# A nanobody against a CENP-V/GFA domain

The binder covers a surface made mostly of β-strands, with adjoining loops and a bit of helix, on a CENP-V/GFA domain-containing protein from Glomerellales. This surface mixes small polar side chains with hydrophobic patches and a few charges.

Target sequence, possibly one domain of the protein: MAISSCLCQALKIKIPGRPMAAALCHCSDCRKISGGAFGFNWVVALKDVEITGIPKTFSTTANSGNTVTSHFCNNCGVTLWRDGPASDGLMYLKAGTLDDFNDQKSVTPMAEIFVSKRLSWLGPVPGAAQKLEMK

Starting nanobody sequence: QVQLVETGGGLVQPGGSLRLSCAASGFTFSNHDFGWARQVPGKGLEWVSYIRYNGLKMYQDSVKGRFTISRDNAKSTVYLQMNSLKPEDTAVYYCATRNAREPGQIDSYSWGQGTQVTVSS

Residues are numbered sequentially along each chain, not by an antibody scheme. All structures and outcomes here are computed rather than measured, so even a plausible effect on binding is only a prediction.

The nanobody meets the target through CDR2, CDR3 and several framework residues. Each candidate is made from the working design, meaning the best so far, and is compared with it. The starting nanobody is the first working design.

## The target's strands

Problem 1. Binder Arg52 forms a hydrogen bond with target His71 and a salt bridge with Asp83. Binder Pro103 rests on target Thr60, and binder Gly104 makes a backbone-to-backbone hydrogen bond with target Ser59. How does R52Y/P103E/G104A alter the interaction?

Solution. The predicted interaction is greatly diminished, and the working design stays as it is. The candidate cannot be placed reliably on the target, so its contacts are unknown. Tyrosine lacks the charge to pair with target Asp83, and alanine may restrict the backbone at binder position 104, but no single mutation can be blamed.

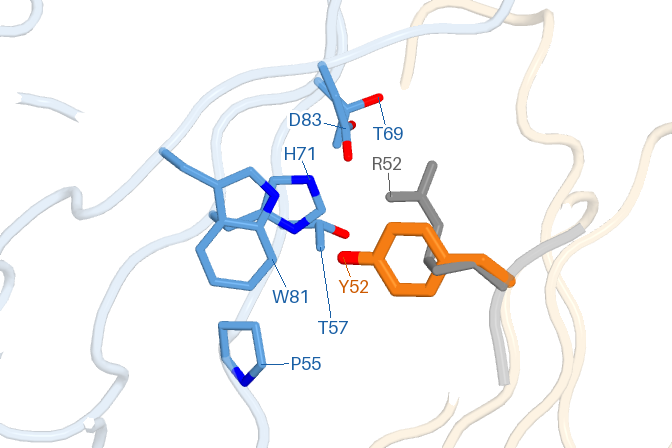
R52Y, with the old side chain in gray, the new one in orange, and target residues including Thr69, His71, Trp81 and Asp83 in blue. The close-ups each come from a single predicted structure, whose polar contacts are dashed; the text goes by what most predictions agree on, which may be fewer bonds.

Problem 2. Binder Glu102 grazes target Ser59 and Thr67, binder Gly104 pairs with the Ser59 backbone, and binder Ile106 lies against target Lys56, Phe58 and Phe72. What is the effect of E102L/G104K/I106L on affinity?

Solution. Computed affinity decreases, and the mutations are dropped. Binder Leu102 keeps the same marginal contacts, Lys104 finds no lasting partner, and Leu106 retains only target Phe58. Binder Pro103 gains contact with target Thr61, while binder Lys64 stops leaning on target Thr52. The lost backbone hydrogen bond is a plausible cause, since glycine can adopt shapes that are difficult for other residues.

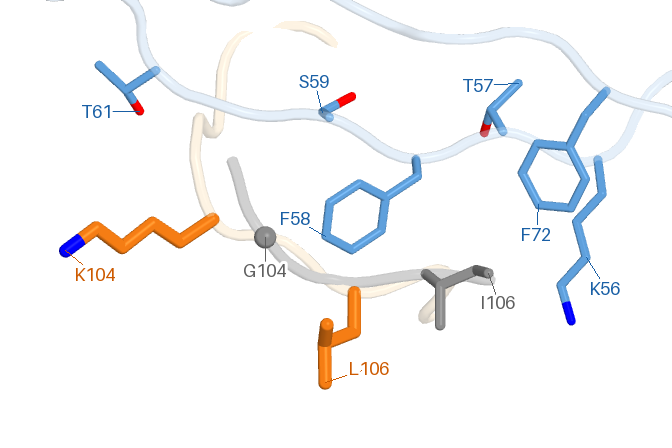
I106L and G104K, with target Lys56, Phe58, Ser59 and Phe72.

Problem 3. Binder Tyr53 sits on target Pro85, binder Tyr59 pairs backbones with target Gly53, and binder Ile106 contacts target Lys56, Phe58 and Phe72. After Y53F/Y59W/I106M, does the nanobody bind more or less avidly?

Solution. Apparently neither: modelled binding looks unchanged, and the working design stands. Binder Phe53 still covers target Pro85, and binder Trp59 preserves the backbone bond, which does not involve its side chain. Binder Met106 only skims target Lys56 and Thr57. Two polar links also disappear with no evident net cost, those from binder Lys64 to the target Ile51 backbone and from binder Asp107 to target Lys56.

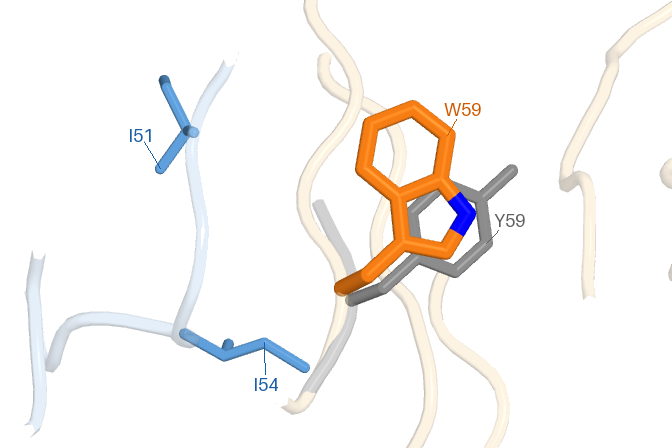
Y59W, with target Ile51 and Ile54.

Problem 4. Binder Tyr59 and Gly104 make backbone hydrogen bonds with target Gly53 and Ser59 respectively, and binder Pro103 touches target Thr60. With Y59T/P103S/G104I, is binding tightened or loosened?

Solution. Loosened, by the look of the prediction, so the candidate is set aside. Its position on the target is too uncertain for contacts to be read. This is the third weaker prediction involving a replacement of binder Gly104, which suggests that a side chain fits poorly there, although other mutations accompany it each time.

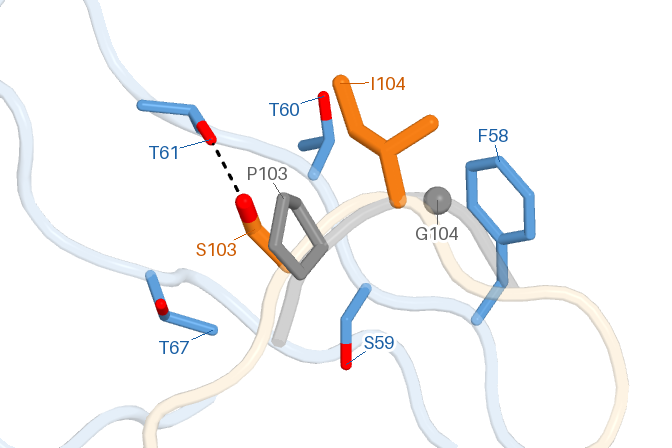
P103S and G104I, with target Phe58, Ser59, Thr60, Thr61 and Thr67.

Problem 5. Binder Ile106 nestles against target Lys56, Phe58 and Phe72. How does I106L alone alter the interaction?

Solution. It leaves the predicted interaction essentially unaltered and is not adopted. Binder Leu106 makes only glancing contact with target Lys56, and the salt bridge from binder Asp107 to that lysine is lost. These contacts seem to add little overall, which points to G104K or E102L as the likelier trouble in Problem 2.

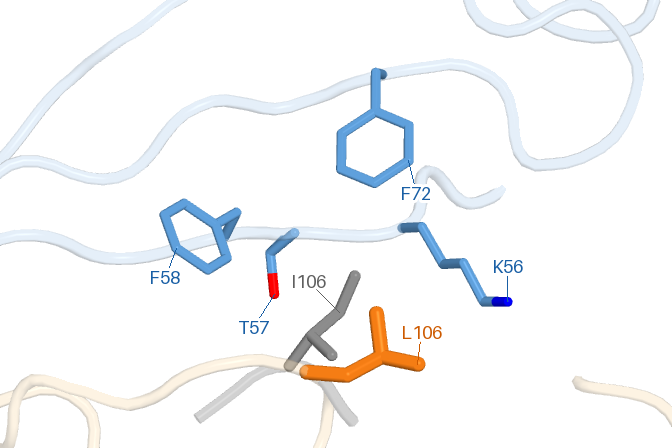
I106L, with target Lys56, Thr57, Phe58 and Phe72.

## The middle of CDR3

Problem 6. Binder Pro103 rests on target Thr60, in a strand rich in serine and threonine. What is the effect of P103T on affinity?

Solution. Predicted affinity increases, and P103T enters the working design. Binder Thr103 keeps the contact with target Thr60 and adds one with Ser59. Removing the proline ring may let the loop settle against the strand, with a compact branched side chain filling the space.

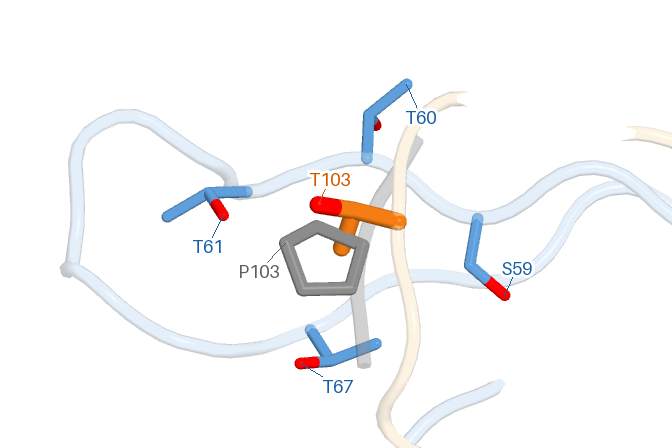
P103T, with target Ser59, Thr60, Thr61 and Thr67.

Problem 7. Binder Gln105 just brushes target Thr57 and Phe58. After Q105N, does the nanobody bind more or less avidly?

Solution. Neither, it seems: computed binding is much the same, and Gln105 stays. The shorter asparagine has no persistent contact with the target. The glutamine's light touch probably offers little to lose.

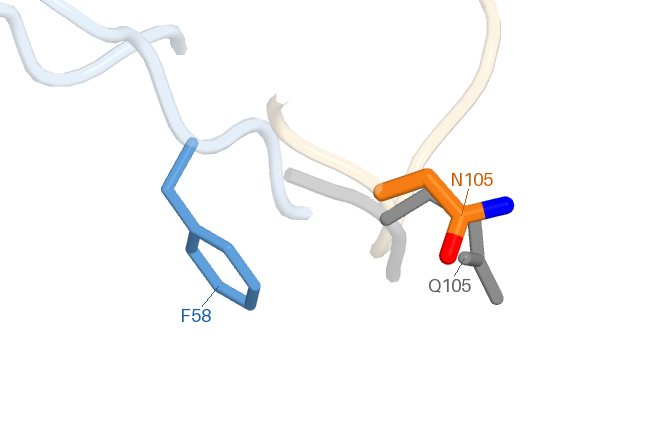
Q105N, with target Phe58.

Problem 8. Binder Lys57 has no regular partner on the target. In the current working design, binder Arg101 lightly touches target Thr67 and Pro85, and binder Glu102 grazes target Ser59. With K57R/R101Y/E102Q, is binding tightened or loosened?

Solution. Tightened, according to the model, and all three mutations are carried forward. Binder Tyr101 settles onto target Pro85, while binder Arg57 and Gln102 engage the target no more than their predecessors. Binder Leu56 loses contact with target Leu46. Aromatic rings often stack well against proline, so R101Y is the likeliest contributor, though it is not tested alone.

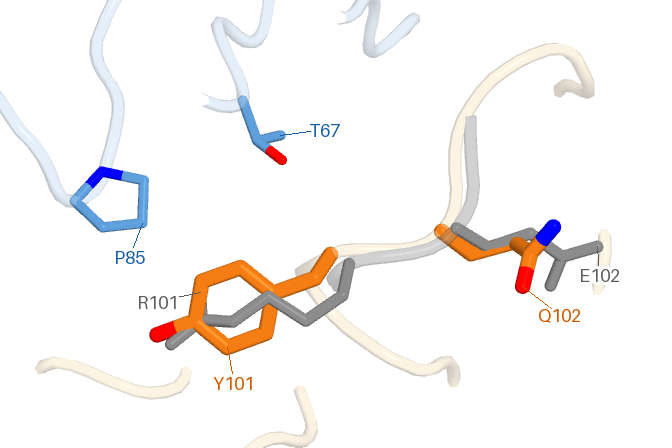
R101Y and E102Q, with target Thr67 and Pro85.

Problem 9. Binder Tyr101 lies on target Pro85, binder Gln102 skims target Ser59, and binder Thr103 contacts target Ser59 and Thr60. How does Y101R/Q102I/T103P alter the interaction?

Solution. The modelled interaction is sharply diminished, and the working design is retained. Binder Arg101 contacts target Pro85 and makes a backbone hydrogen bond to Thr67. Binder Ile102 only brushes target Ser59 and Thr67, and binder Pro103 keeps just target Thr60. Binder Arg98 gains a hydrogen bond to target Ser59, yet the added bonds do not compensate. Undoing P103T probably explains part of the loss, and removing the tyrosine may add to it.

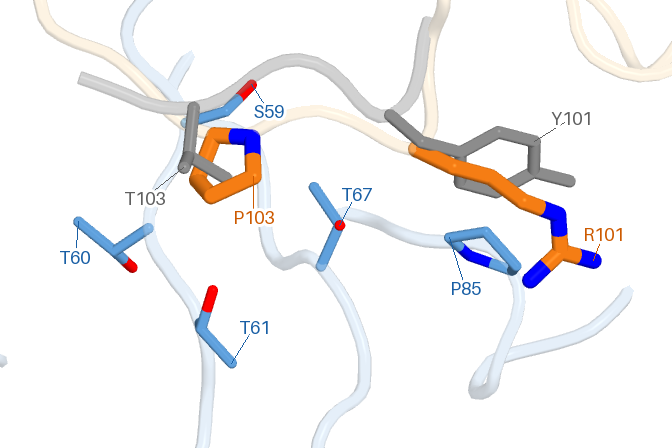
T103P and Y101R, with target Ser59, Thr60, Thr67 and Pro85.

## CDR2 and the region around target Asp83

Problem 10. Binder Arg52 hydrogen-bonds to target His71 and pairs its charge with target Asp83. What is the effect of R52K on affinity?

Solution. Affinity is predicted to increase, and R52K joins the working design. Lysine keeps both interactions. Two hydrogen bonds appear elsewhere, from binder Tyr53 to the target Gly84 backbone and from binder Arg98 to target Ser59. The slimmer lysine may supply the same charge while letting other residues seat better.

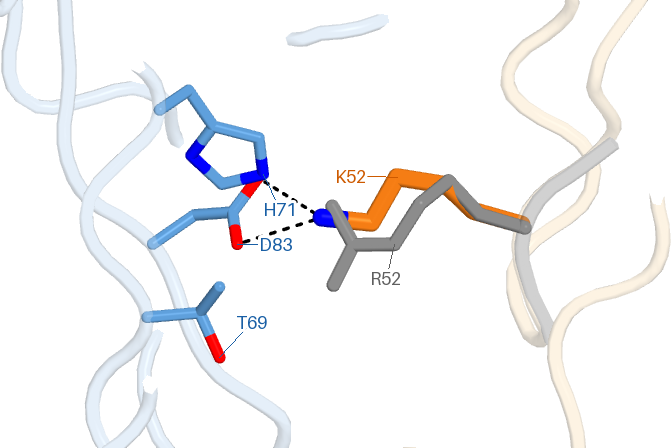
R52K, with target Thr69, His71 and Asp83.

Problem 11. Binder Asn54 scarcely reaches Leu46, which lies in a helix of the target. After N54I, does the nanobody bind more or less avidly?

Solution. Less avidly, the prediction suggests, so the candidate is not kept. Binder Ile54 now presses against target Leu46, and binder Thr103 adds contact with target Thr67. Both changes look favorable, so the contacts do not explain the result.

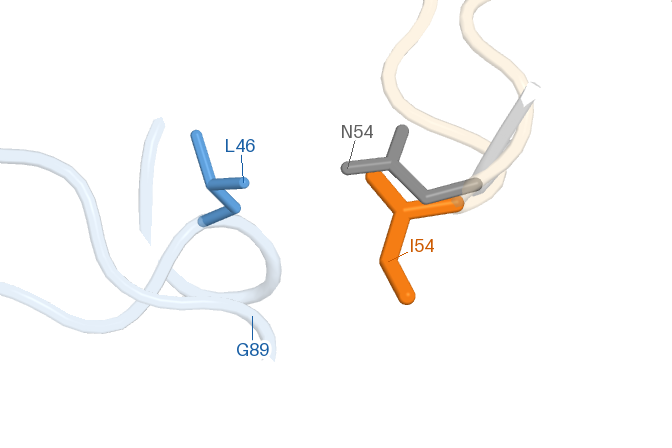
N54I, with target Leu46 and Gly89.

Problem 12. Binder Tyr53 covers target Pro85 and hydrogen-bonds to the backbone of target Gly84. With Y53L, is binding tightened or loosened?

Solution. Seemingly neither in the model, and the working design is unchanged. Binder Leu53 gives up the hydrogen bond but still sits on target Pro85. Tyrosine, phenylalanine and leucine all make this contact, so nonpolar surface probably matters more here than a hydroxyl group.

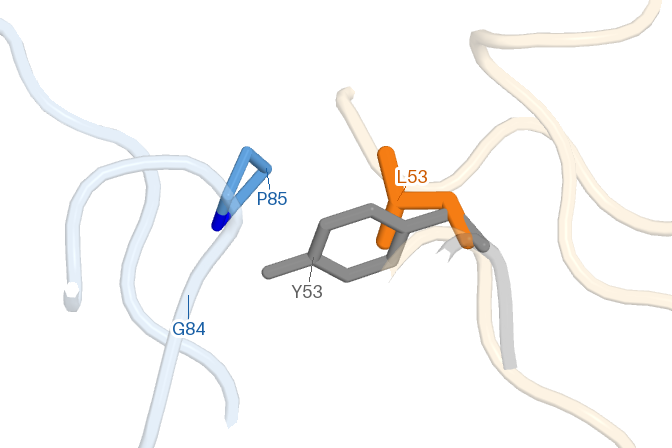
Y53L, with target Gly84 and Pro85.

Problem 13. Binder Lys52 engages target His71 and Asp83, binder Tyr101 lies on target Pro85, and binder Thr103 meets target Ser59 and Thr60. How does K52H/Y101Q/T103L alter the interaction?

Solution. The computed interaction is greatly diminished, and none of the mutations is kept. Binder His52 touches and hydrogen-bonds to target His71, but the salt bridge is gone. Binder Gln101 still contacts target Pro85, and binder Leu103 keeps target Thr60 while trading Ser59 for Thr67. Histidine is short and mostly uncharged at neutral pH, so leaving target Asp83 without its partner is a likely cost, though the other mutations may share the blame.

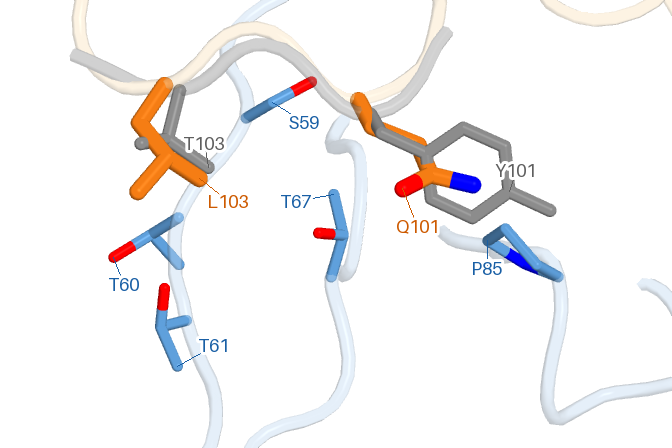
T103L and Y101Q, with target Ser59, Thr60, Thr67 and Pro85.

Problem 14. Binder Tyr53 contacts target Gly84 and Pro85, while binder Asn54 and Tyr109 only graze target Leu46 and Thr57 respectively. What is the effect of Y53L/N54I/Y109E on affinity?

Solution. Predicted affinity increases, and all three mutations pass into the working design. Binder Leu53 holds target Pro85 without the bond to Gly84, and binder Ile54 lies against both target Leu46 and Asp83. Binder Leu56 gains contact with target Trp81, while binder Glu109 has no stable partner.

Taken singly, Y53L is neutral and N54I is unfavorable in the predictions. The smaller residue at binder position 53 may let the neighboring isoleucine fit differently, but an indirect effect of Y109E is also possible.

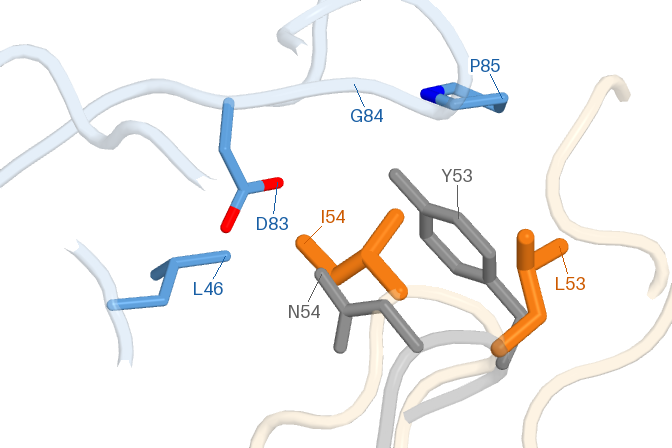
N54I and Y53L, with target Leu46, Asp83, Gly84 and Pro85.

## The base of CDR3

Problem 15. Binder Arg98 makes a hydrogen bond to target Ser59. After R98S, does the nanobody bind more or less avidly?

Solution. Far less avidly, by the prediction, so Arg98 stays. Serine makes no lasting contact with the target, and binder Leu53, Ile54 and Leu56 lose their contacts with target Pro85, Asp83 and Trp81 respectively. Binder Tyr101 picks up contact with target Ile54 and a hydrogen bond to the target Pro55 backbone. Such widespread changes suggest that the arginine helps position the binding loops, beyond making its own hydrogen bond.

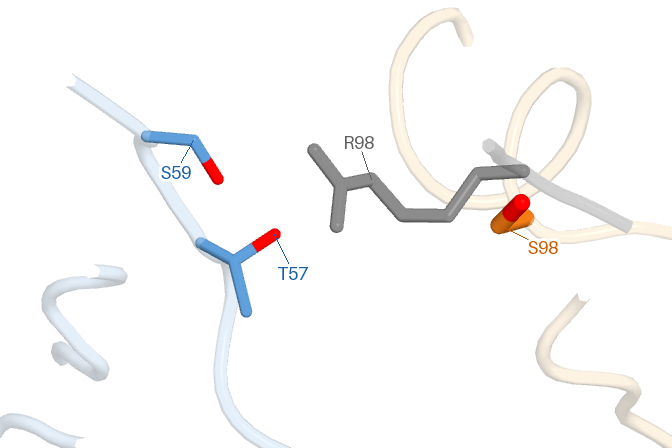
R98S, with target Thr57 and Ser59.

## The whole interface

The best design is the candidate from Problem 14, which carries R52K/Y53L/N54I/K57R/R101Y/E102Q/P103T/Y109E. It is predicted to bind far better than the starting nanobody, and its interface is modelled with confidence.

Final sequence: QVQLVETGGGLVQPGGSLRLSCAASGFTFSNHDFGWARQVPGKGLEWVSYIKLIGLRMYQDSVKGRFTISRDNAKSTVYLQMNSLKPEDTAVYYCATRNAYQTGQIDSESWGQGTQVTVSS

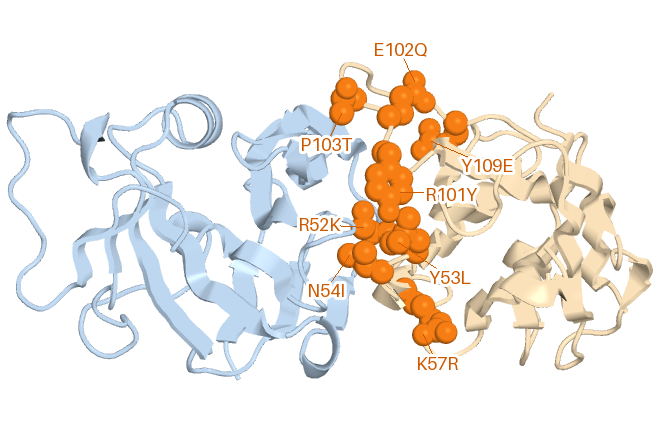
The final complex, with the target in pale blue, the binder in pale orange and the side chains that differ from the start as orange spheres.

In CDR2, the predictions favor a positive charge at binder position 52, facing target His71 and Asp83, with lysine preferred to arginine. Nonpolar side chains at binder positions 53, 56 and 58 cover target Pro85, Leu46, Ile51, Pro55 and Trp81. Isoleucine at binder position 54 is favored only alongside Y53L/Y109E. Binder framework residues Trp47, Asp61 and Lys64 also contact the target, but their importance is untested.

In CDR3, the predictions favor binder Arg98 and Thr103 against the target strand bearing Ser59 and Thr60, each supported by a single mutation. Evidence from combined mutations also favors binder Gly104 for backbone pairing with that strand and binder Tyr101 over target Pro85. Binder positions 105 and 106 tolerate the conservative changes tried. The modelled results argue against cutting Arg98 back to serine or restoring proline at 103 and, less directly, against removing the charge at 52 or adding a side chain at 104.